# Nanobody substitutions against a bacterial probable 6-oxopurine nucleoside phosphorylase

Target sequence: MLGLITGSGFYDLPGVTDRRTPVLDTPYGPVELTLGTWNNCPVAFLPRHGSGHSVPPQRINYRANLWALHDVGARAVLATAVSGGINPSYANGTLVLIDQFVDQTSGRADTFFDDEVRHTDMTEPYDPDLRGILRHVADEEGLAVVDGGTYVCANGPRFETPAEIRMYAGFGGDLVGMTGYPEVALARELALPYASVGVVSNPAAGLGDVELTLDEIWQVLAIAADPVARLLGGAATVLGARWVQG

Starting nanobody, numbered sequentially: EVQLLESGGGEVQPGGSLRLSCAASGFTLSDNVNSWYRQAPGKQREWVSTIFLSGKTNYAESVKGRFTISRDNAKNTLYLQMSSLRAEDTAVYYCATLDPEIWLRLGDFAFYWGQGTLVTVKP

This is the structural model for those sequences.
């Protein structure tokens, strides 16, 4: 089974069949999943912001989410991360196969190991095999992707200040969002392969030369929707075929 | 439940016209950014047109001047009026919608897709 952690609506993609929406109980709270079949791959869609699209980034129950995906038998997780661009080479609409993170959040419950000491290795927090699959799918689909980038996770819900963005650039941040941590770290604690596609919607605070209108940002996202769906669906095809063999 | 249902596809002669419809349920189209896409046989899906919350519109260069996107808020329906149709316009046409409040409020994006309607322009 492939776990998919996205914004709202990806489970409505054409070709997803046999949908059902169980609520799973976890030690960290209940989680609603949308289960189905996509490209002959069993999938579990998890709407990060809840089925009501109301949970802000700092209040997401990341432990319940990753526990639930692990508990239903997910063997890999793919996520999306809509982001502000910090790296000046990241034009709006750039797709990034994220390979590192920097945590700038505060107060998020970010470990399963409260009662015992375990030092989980974070050298390659985004799974190289999953990133390789996404790169292969991008090549087959004729999609341009950036292979590798450092994702800075801000706490939210406010946007970052230009001074904060300069600091992030100063320590090697390439893009900034609000939802990638502790999601990636919790997946690593469960030994659950995890990868994330960063979608650059706009320049990060203070970096644009011209003020973008909301219409321009939304146009970027409207154009990105299909490439992202093709990446995730192509990965489902590859993984589904691999897992049928064992 | 959010649903988008396209209709109005069919066969047409070159130079002809069709109007595609996309009926929405479970949400209000005018609160969203609404788009049309198409996928020709053996080709990648491509963006065709967008209508924004403001009512401003944008078009792919290949359809500009021939296609018109519009929205009927009372019927909660998106339209694509196609004219001067050519063989290269043969495709499955999809409507999609983006909820901008999800991006603005939550820092993520949400897209909803229809199932598509086939347009065939005869050779």

All structures and binding outcomes here were computed, and none was checked by experiment.

## P100→I/F109→L

P100→I/F109→L was flagged as probably tighter than the starting nanobody in the predictions. In CDR3, I100 lay against target W218, as the proline had. F109 had nestled among target F10, V82, V199 and L221, whereas L109 only grazed that hydrophobic pocket. Elsewhere, binder W103 gained contact with target W218 and binder F111 with target F10, although binder D108 lost its salt bridge to target R48. The added packing may have outweighed the losses, but neither substitution could be credited alone. This became the working design.

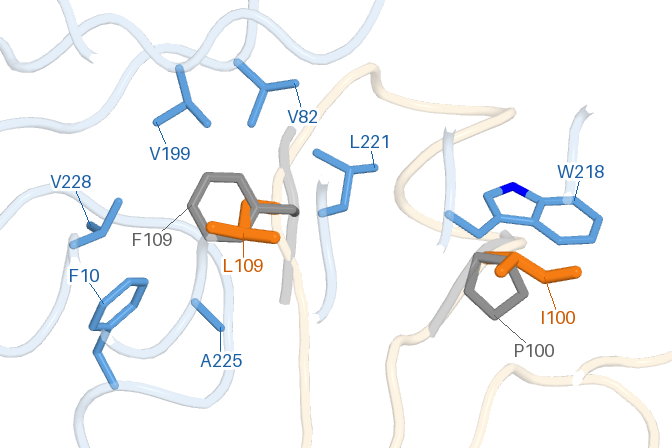
P100→I/F109→L beside target F10, V82, W218 and L221, with old side chains in gray, new ones in orange and target residues in blue. Dashes in these pictures mark polar contacts in a single prediction; only those that persist from model to model count as bonds in the text.

## Y112→F

Predicted affinity for Y112→F showed a decline from the working design. This CDR3 tyrosine had only brushed target S8, while phenylalanine settled against target H53. Binder D108 regained its salt bridge, but binder T50 lost a hydrogen bond to target Q219. These mixed changes did not explain why removing the hydroxyl hurt. Tyrosine stayed.

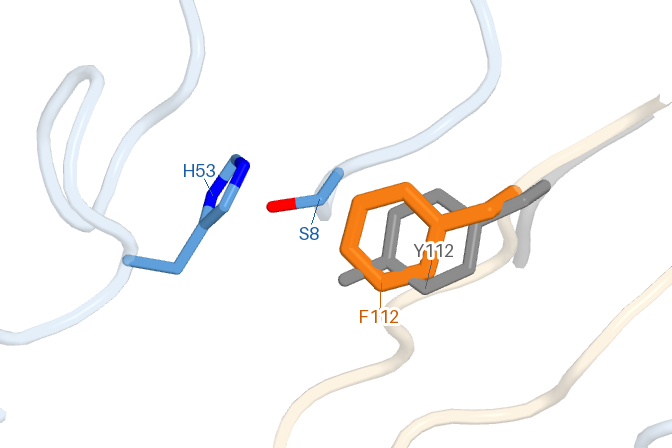
Y112→F with target S8 and H53.

## S35→R/R105→Y

With S35→R/R105→Y on the binder, predicted binding was far down, and the pair was dropped. S35 in CDR1 had sat at the edge of target A222, and R105 in CDR3 had hydrogen-bonded to the backbone of target H53. The variant could not be placed reliably, so crowding by the long arginine and loss of that bond were only possible explanations.

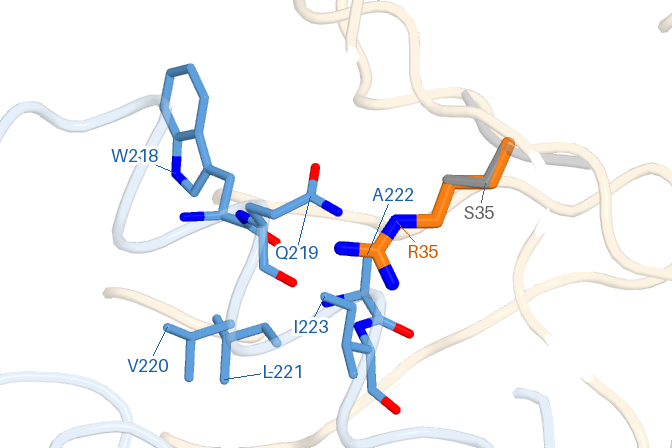
S35→R laid onto the earlier design's pose, near target W218, Q219 and A222.

## R105→K/D108→S

When R105→K/D108→S was introduced into the working design, modelled binding declined sharply. In CDR3, R105 had held the backbone of target H53, while D108 had hydrogen-bonded to target H49. Lysine retains the charge without arginine's guanidinium group, and serine is shorter than aspartate and neutral. Either could have weakened this polar patch, but there was no trustworthy structure to inspect. Neither was kept.

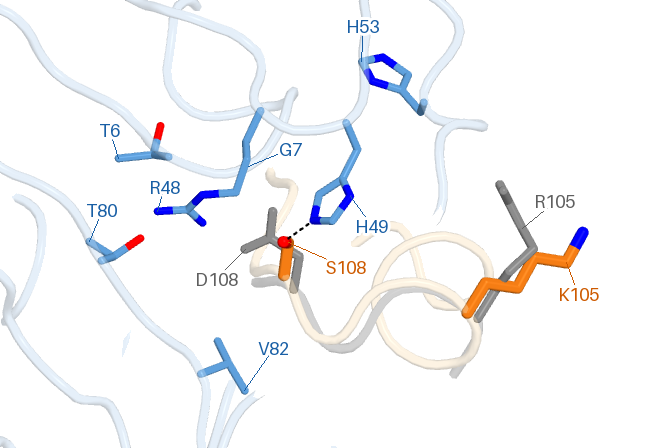
R105→K/D108→S near target R48, H49 and H53.

## F52→Q/L104→I

F52→Q/L104→I appeared highly detrimental to predicted binding and was discarded. F52 in CDR2 had covered D215, W218 and Q219 on a target helix, while L104 in CDR3 had only skimmed target F159. Trading a flat aromatic ring for a polar amide plausibly cost packing, but the variant's placement was uncertain and the isoleucine could also have contributed.

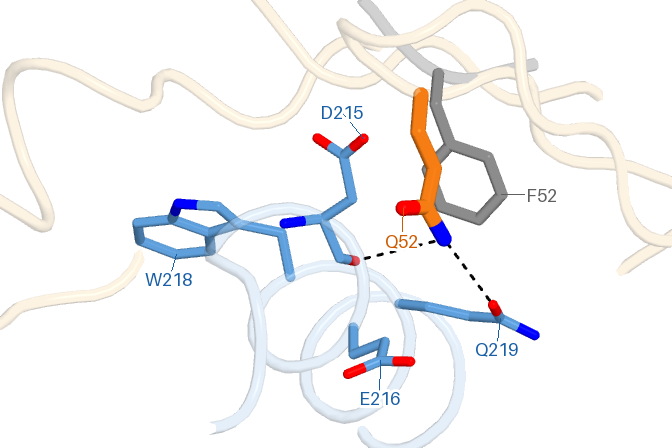
F52→Q beside target D215, W218 and Q219.

## K56→N/I100→A

The predictions flagged K56→N/I100→A as probably tighter than the working design. K56 in CDR2 had made only glancing contact with target D215, whereas the shorter N56 hydrogen-bonded to it. A100 still reached target W218 despite its small size. Binder S54 also recovered a hydrogen bond to target D215, and binder L104 settled against target L214 and W218. Together these suggested a closer fit along the helix, and both substitutions were carried forward.

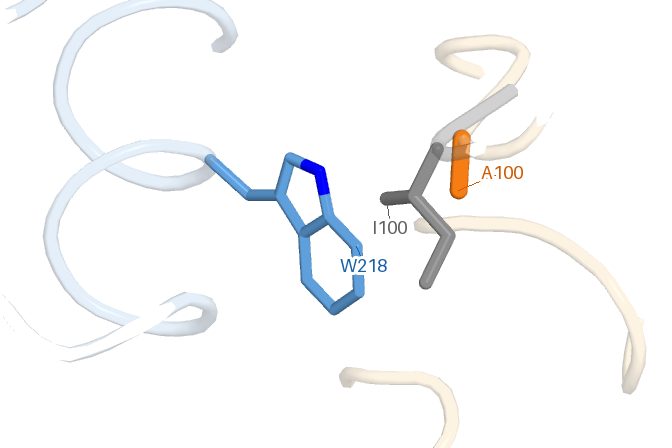
I100→A next to target W218.

## L98→P/F111→T

Computed affinity for L98→P/F111→T fell far below that of the working design, which stayed unchanged. In CDR3, L98 had rested on target W218 and L221, while F111 had touched target A225 and shared a backbone hydrogen bond with target S8. Proline might have distorted the loop, and threonine offers much less hydrophobic surface than phenylalanine. No dependable pose emerged to support either explanation.

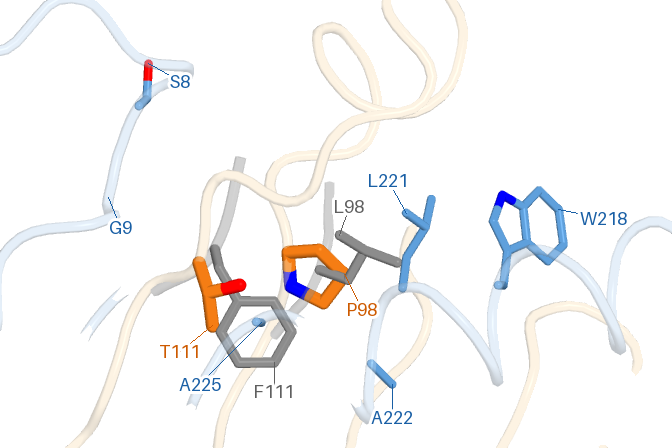
L98→P/F111→T overlaid on the earlier design's pose, with target S8, W218, L221 and A225.

## S54→I

S54→I on the binder sent predicted binding steeply down. The CDR2 serine had hydrogen-bonded to target D215, which isoleucine scarcely reached, and the salt bridge from framework R45 to target D226 also disappeared. A hydrocarbon side chain cannot donate a hydrogen bond to a carboxylate, so the missing hydroxyl was a likely cause. Serine was retained.

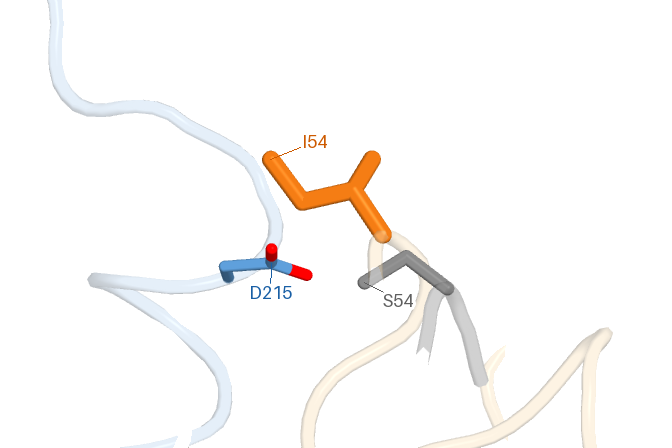
S54→I beside target D215.

## V33→L/A100→W

When V33→L/A100→W went into the working design, expected binding dropped heavily. V33 in CDR1 and A100 in CDR3 had both leaned on target W218. Enlarging both may have left too little room for that ring, although the complex was too uncertain to show a clash or single out either substitution. The smaller residues stayed.

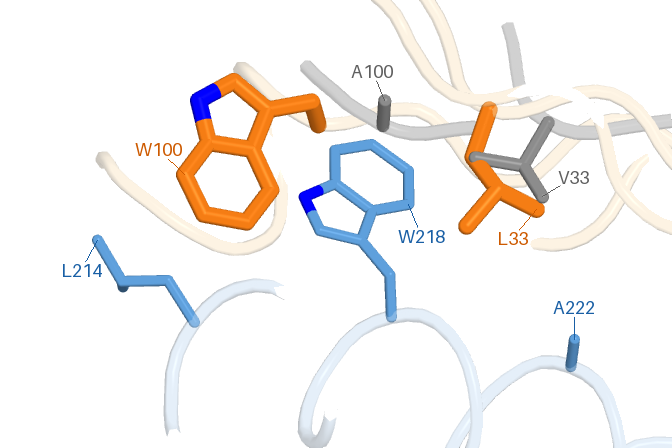
V33→L/A100→W around target L214, W218 and A222.

## Y112→M

Y112→M appeared detrimental to modelled binding. In the working design, binder Y112 now lay across target S8 and G9, whereas methionine made only faint contact with target G9 and D12. With phenylalanine also having fared worse, this suggested that the site suited a ring and hydroxyl together. Methionine was not adopted.

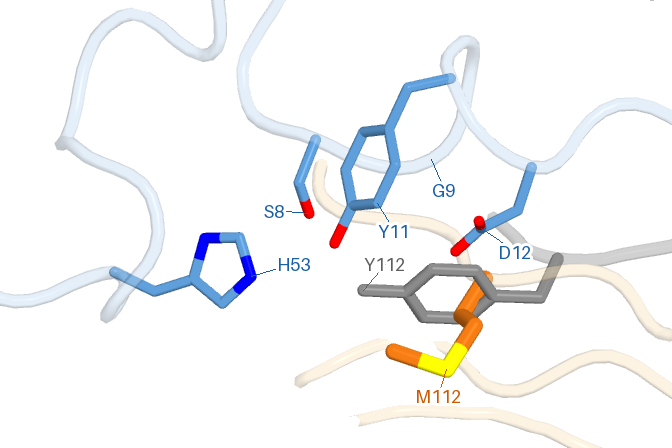
Y112→M near target S8, G9, D12 and H53.

## D108→N

D108→N was flagged in the predictions as probably much looser than the working design. Binder D108 had formed a salt bridge with target R48 and a hydrogen bond with target H49. Asparagine still touched H49 but hydrogen-bonded to R48 instead, and the backbone bond between binder F111 and target S8 was lost. Since the two side chains are nearly the same size, the negative charge was probably what mattered. Aspartate stayed.

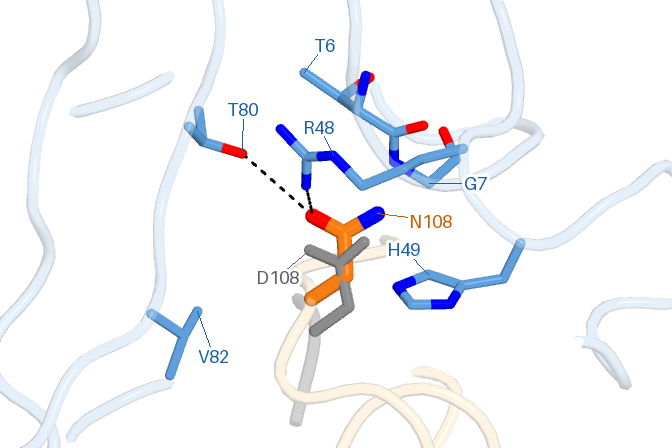
D108→N with target G7, R48 and H49.

## N56→D/W103→V

Predicted affinity for N56→D/W103→V showed a large decline, and neither was carried forward. In CDR2, the hydrogen bond from N56 to target D215 gave way to two negative charges close together. In CDR3, W103 had spanned target L214, I217, W218 and L221, while valine reached only L221. Repulsion and lost hydrophobic coverage were both plausible costs, and this design could not separate them.

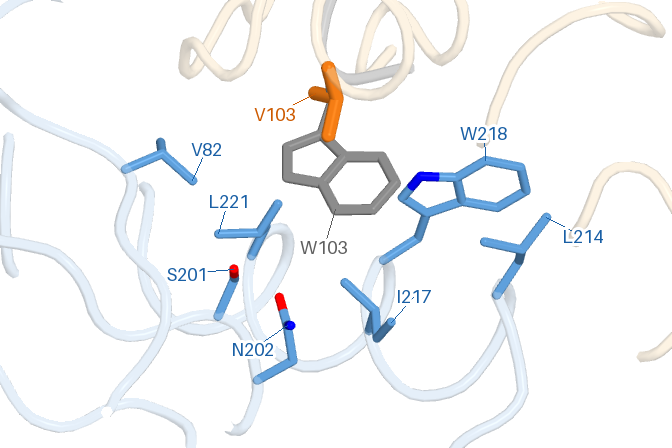
W103→V among target L214, I217, W218 and L221.

## L53→D

With L53→D on the binder, computed binding was down against the working design. Aspartate preserved this CDR2 position's contact with target W218 but brought a negative charge close to target D215. Binder F111 also lost its backbone bond to target S8. An acid probably fitted poorly between an aromatic ring and another acid, and it was set aside.

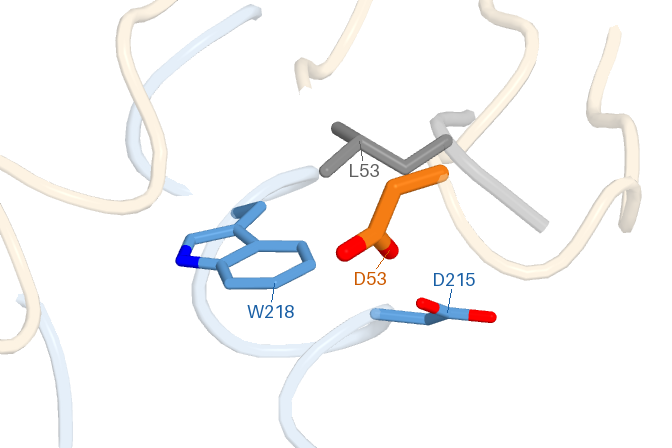
L53→D beside target D215 and W218.

## L109→W

When L109→W was introduced into the working design, predicted binding improved. The CDR3 leucine had made firm contact only with target L221. Tryptophan extended across the pocket lined by target F10, T80, V82, V199, L221, A224, A225 and V228. It also hydrogen-bonded to target T80 and the backbone of target T6, while its own backbone paired with that of target S8.

Nearby, binder W103 gained contact with target F159 and a hydrogen bond to target S201. The indole seemed to suit this pocket by combining a broad hydrophobic surface with a hydrogen-bond donor. W109 joined the working design.

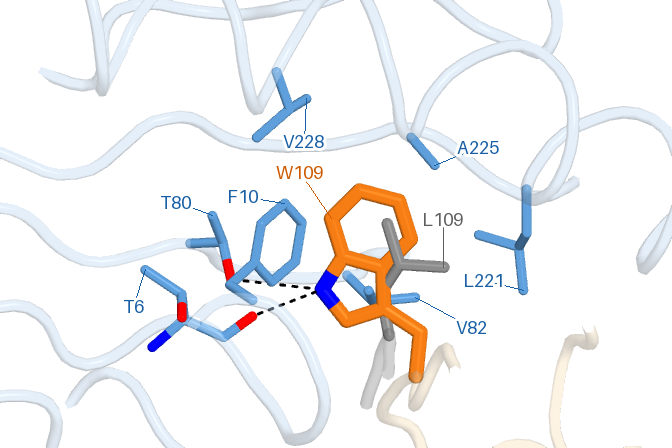
L109→W among target T6, F10, T80, V82, L221 and V228.

## L53→P

L53→P appeared beneficial to predicted binding and was carried forward. Proline rested against target W218 just as leucine had, so the contacts did not explain the gain. Unlike aspartate, it kept the position nonpolar, and its constrained backbone may have steadied CDR2.

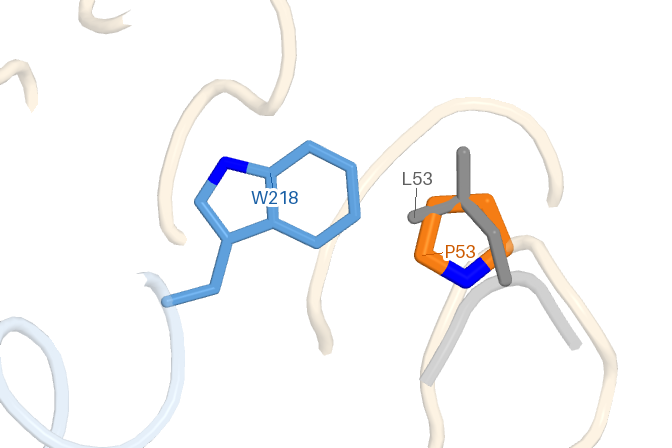
L53→P next to target W218.

## R105→Y/W109→F

R105→Y/W109→F came out as probably looser than the working design in the predictions. Binder Y105 had no lasting contact with the target, giving up arginine's bond to the backbone of target H53. Binder F109 still met target F10, V82, L221 and A225, but lacked tryptophan's hydrogen bond to target T80 and its reach to target V199, A224 and V228. Either loss could have mattered, and the pair was not kept.

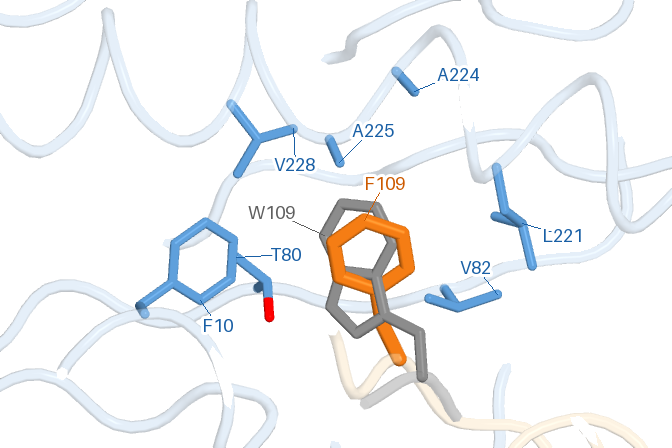
W109→F with target F10, T80, V82, L221 and A225.

## W109→F

Modelled affinity for W109→F alone also declined, so tryptophan stayed. The binder's phenylalanine contacted only target V82, L221 and A225 and made no hydrogen bond to target T80. An aromatic ring by itself thus seemed unable to replace the indole's reach and polar NH. This substitution was enough to cause a decline without R105→Y, whose own effect remained unresolved.

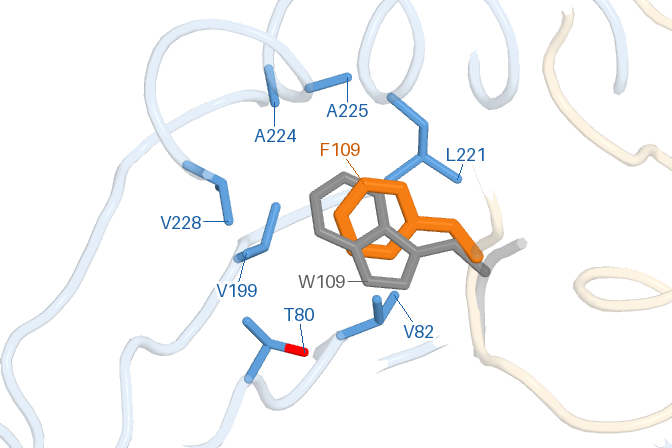
W109→F with target T80, V82, V199, L221 and V228.

## L53→P/K56→N/P100→A/F109→W

The best design overall carried these four substitutions relative to the starting nanobody. It was predicted to bind far better than the start, and its interface was modelled with confidence.

Final sequence: EVQLLESGGGEVQPGGSLRLSCAASGFTLSDNVNSWYRQAPGKQREWVSTIFPSGNTNYAESVKGRFTISRDNAKNTLYLQMSSLRAEDTAVYYCATLDAEIWLRLGDWAFYWGQGTLVTVKP

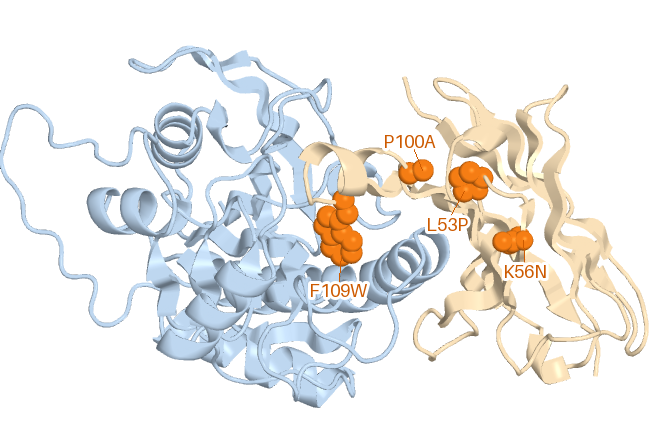
The whole final complex, with the target in pale blue, the binder in pale orange and the side chains of L53→P/K56→N/P100→A/F109→W as orange spheres.

## What this target wanted from a binder

In CDR3, the predictions favored tryptophan at 109 for the pocket around target T80, V82 and L221, a negative charge at 108 facing target R48, and tyrosine at 112 beside target G9 and H53. In CDR2, they favored proline at 53 against target W218 and a small hydrogen-bond donor, serine, at 54 facing target D215. Each of these preferences was supported by a single substitution.

Evidence from paired substitutions was less specific. It was consistent with keeping hydrophobic binder residues F52, L98, W103 and F111 along the target helix, compact V33 and A100 around target W218, neutral N56 near target D215, and R105 at the backbone of target H53. Framework residues Y37, Q44, R45, W47, Y94 and W113 also contacted the target but were never varied.

The predictions disfavored acidic side chains near target D215, removal of the hydroxyl at binder position 54 or 112, neutralizing binder D108, and shrinking binder W109. Designs that enlarged binder positions 33 and 100 together, or cut back the large hydrophobic side chains along the helix, were also expected to bind much more weakly.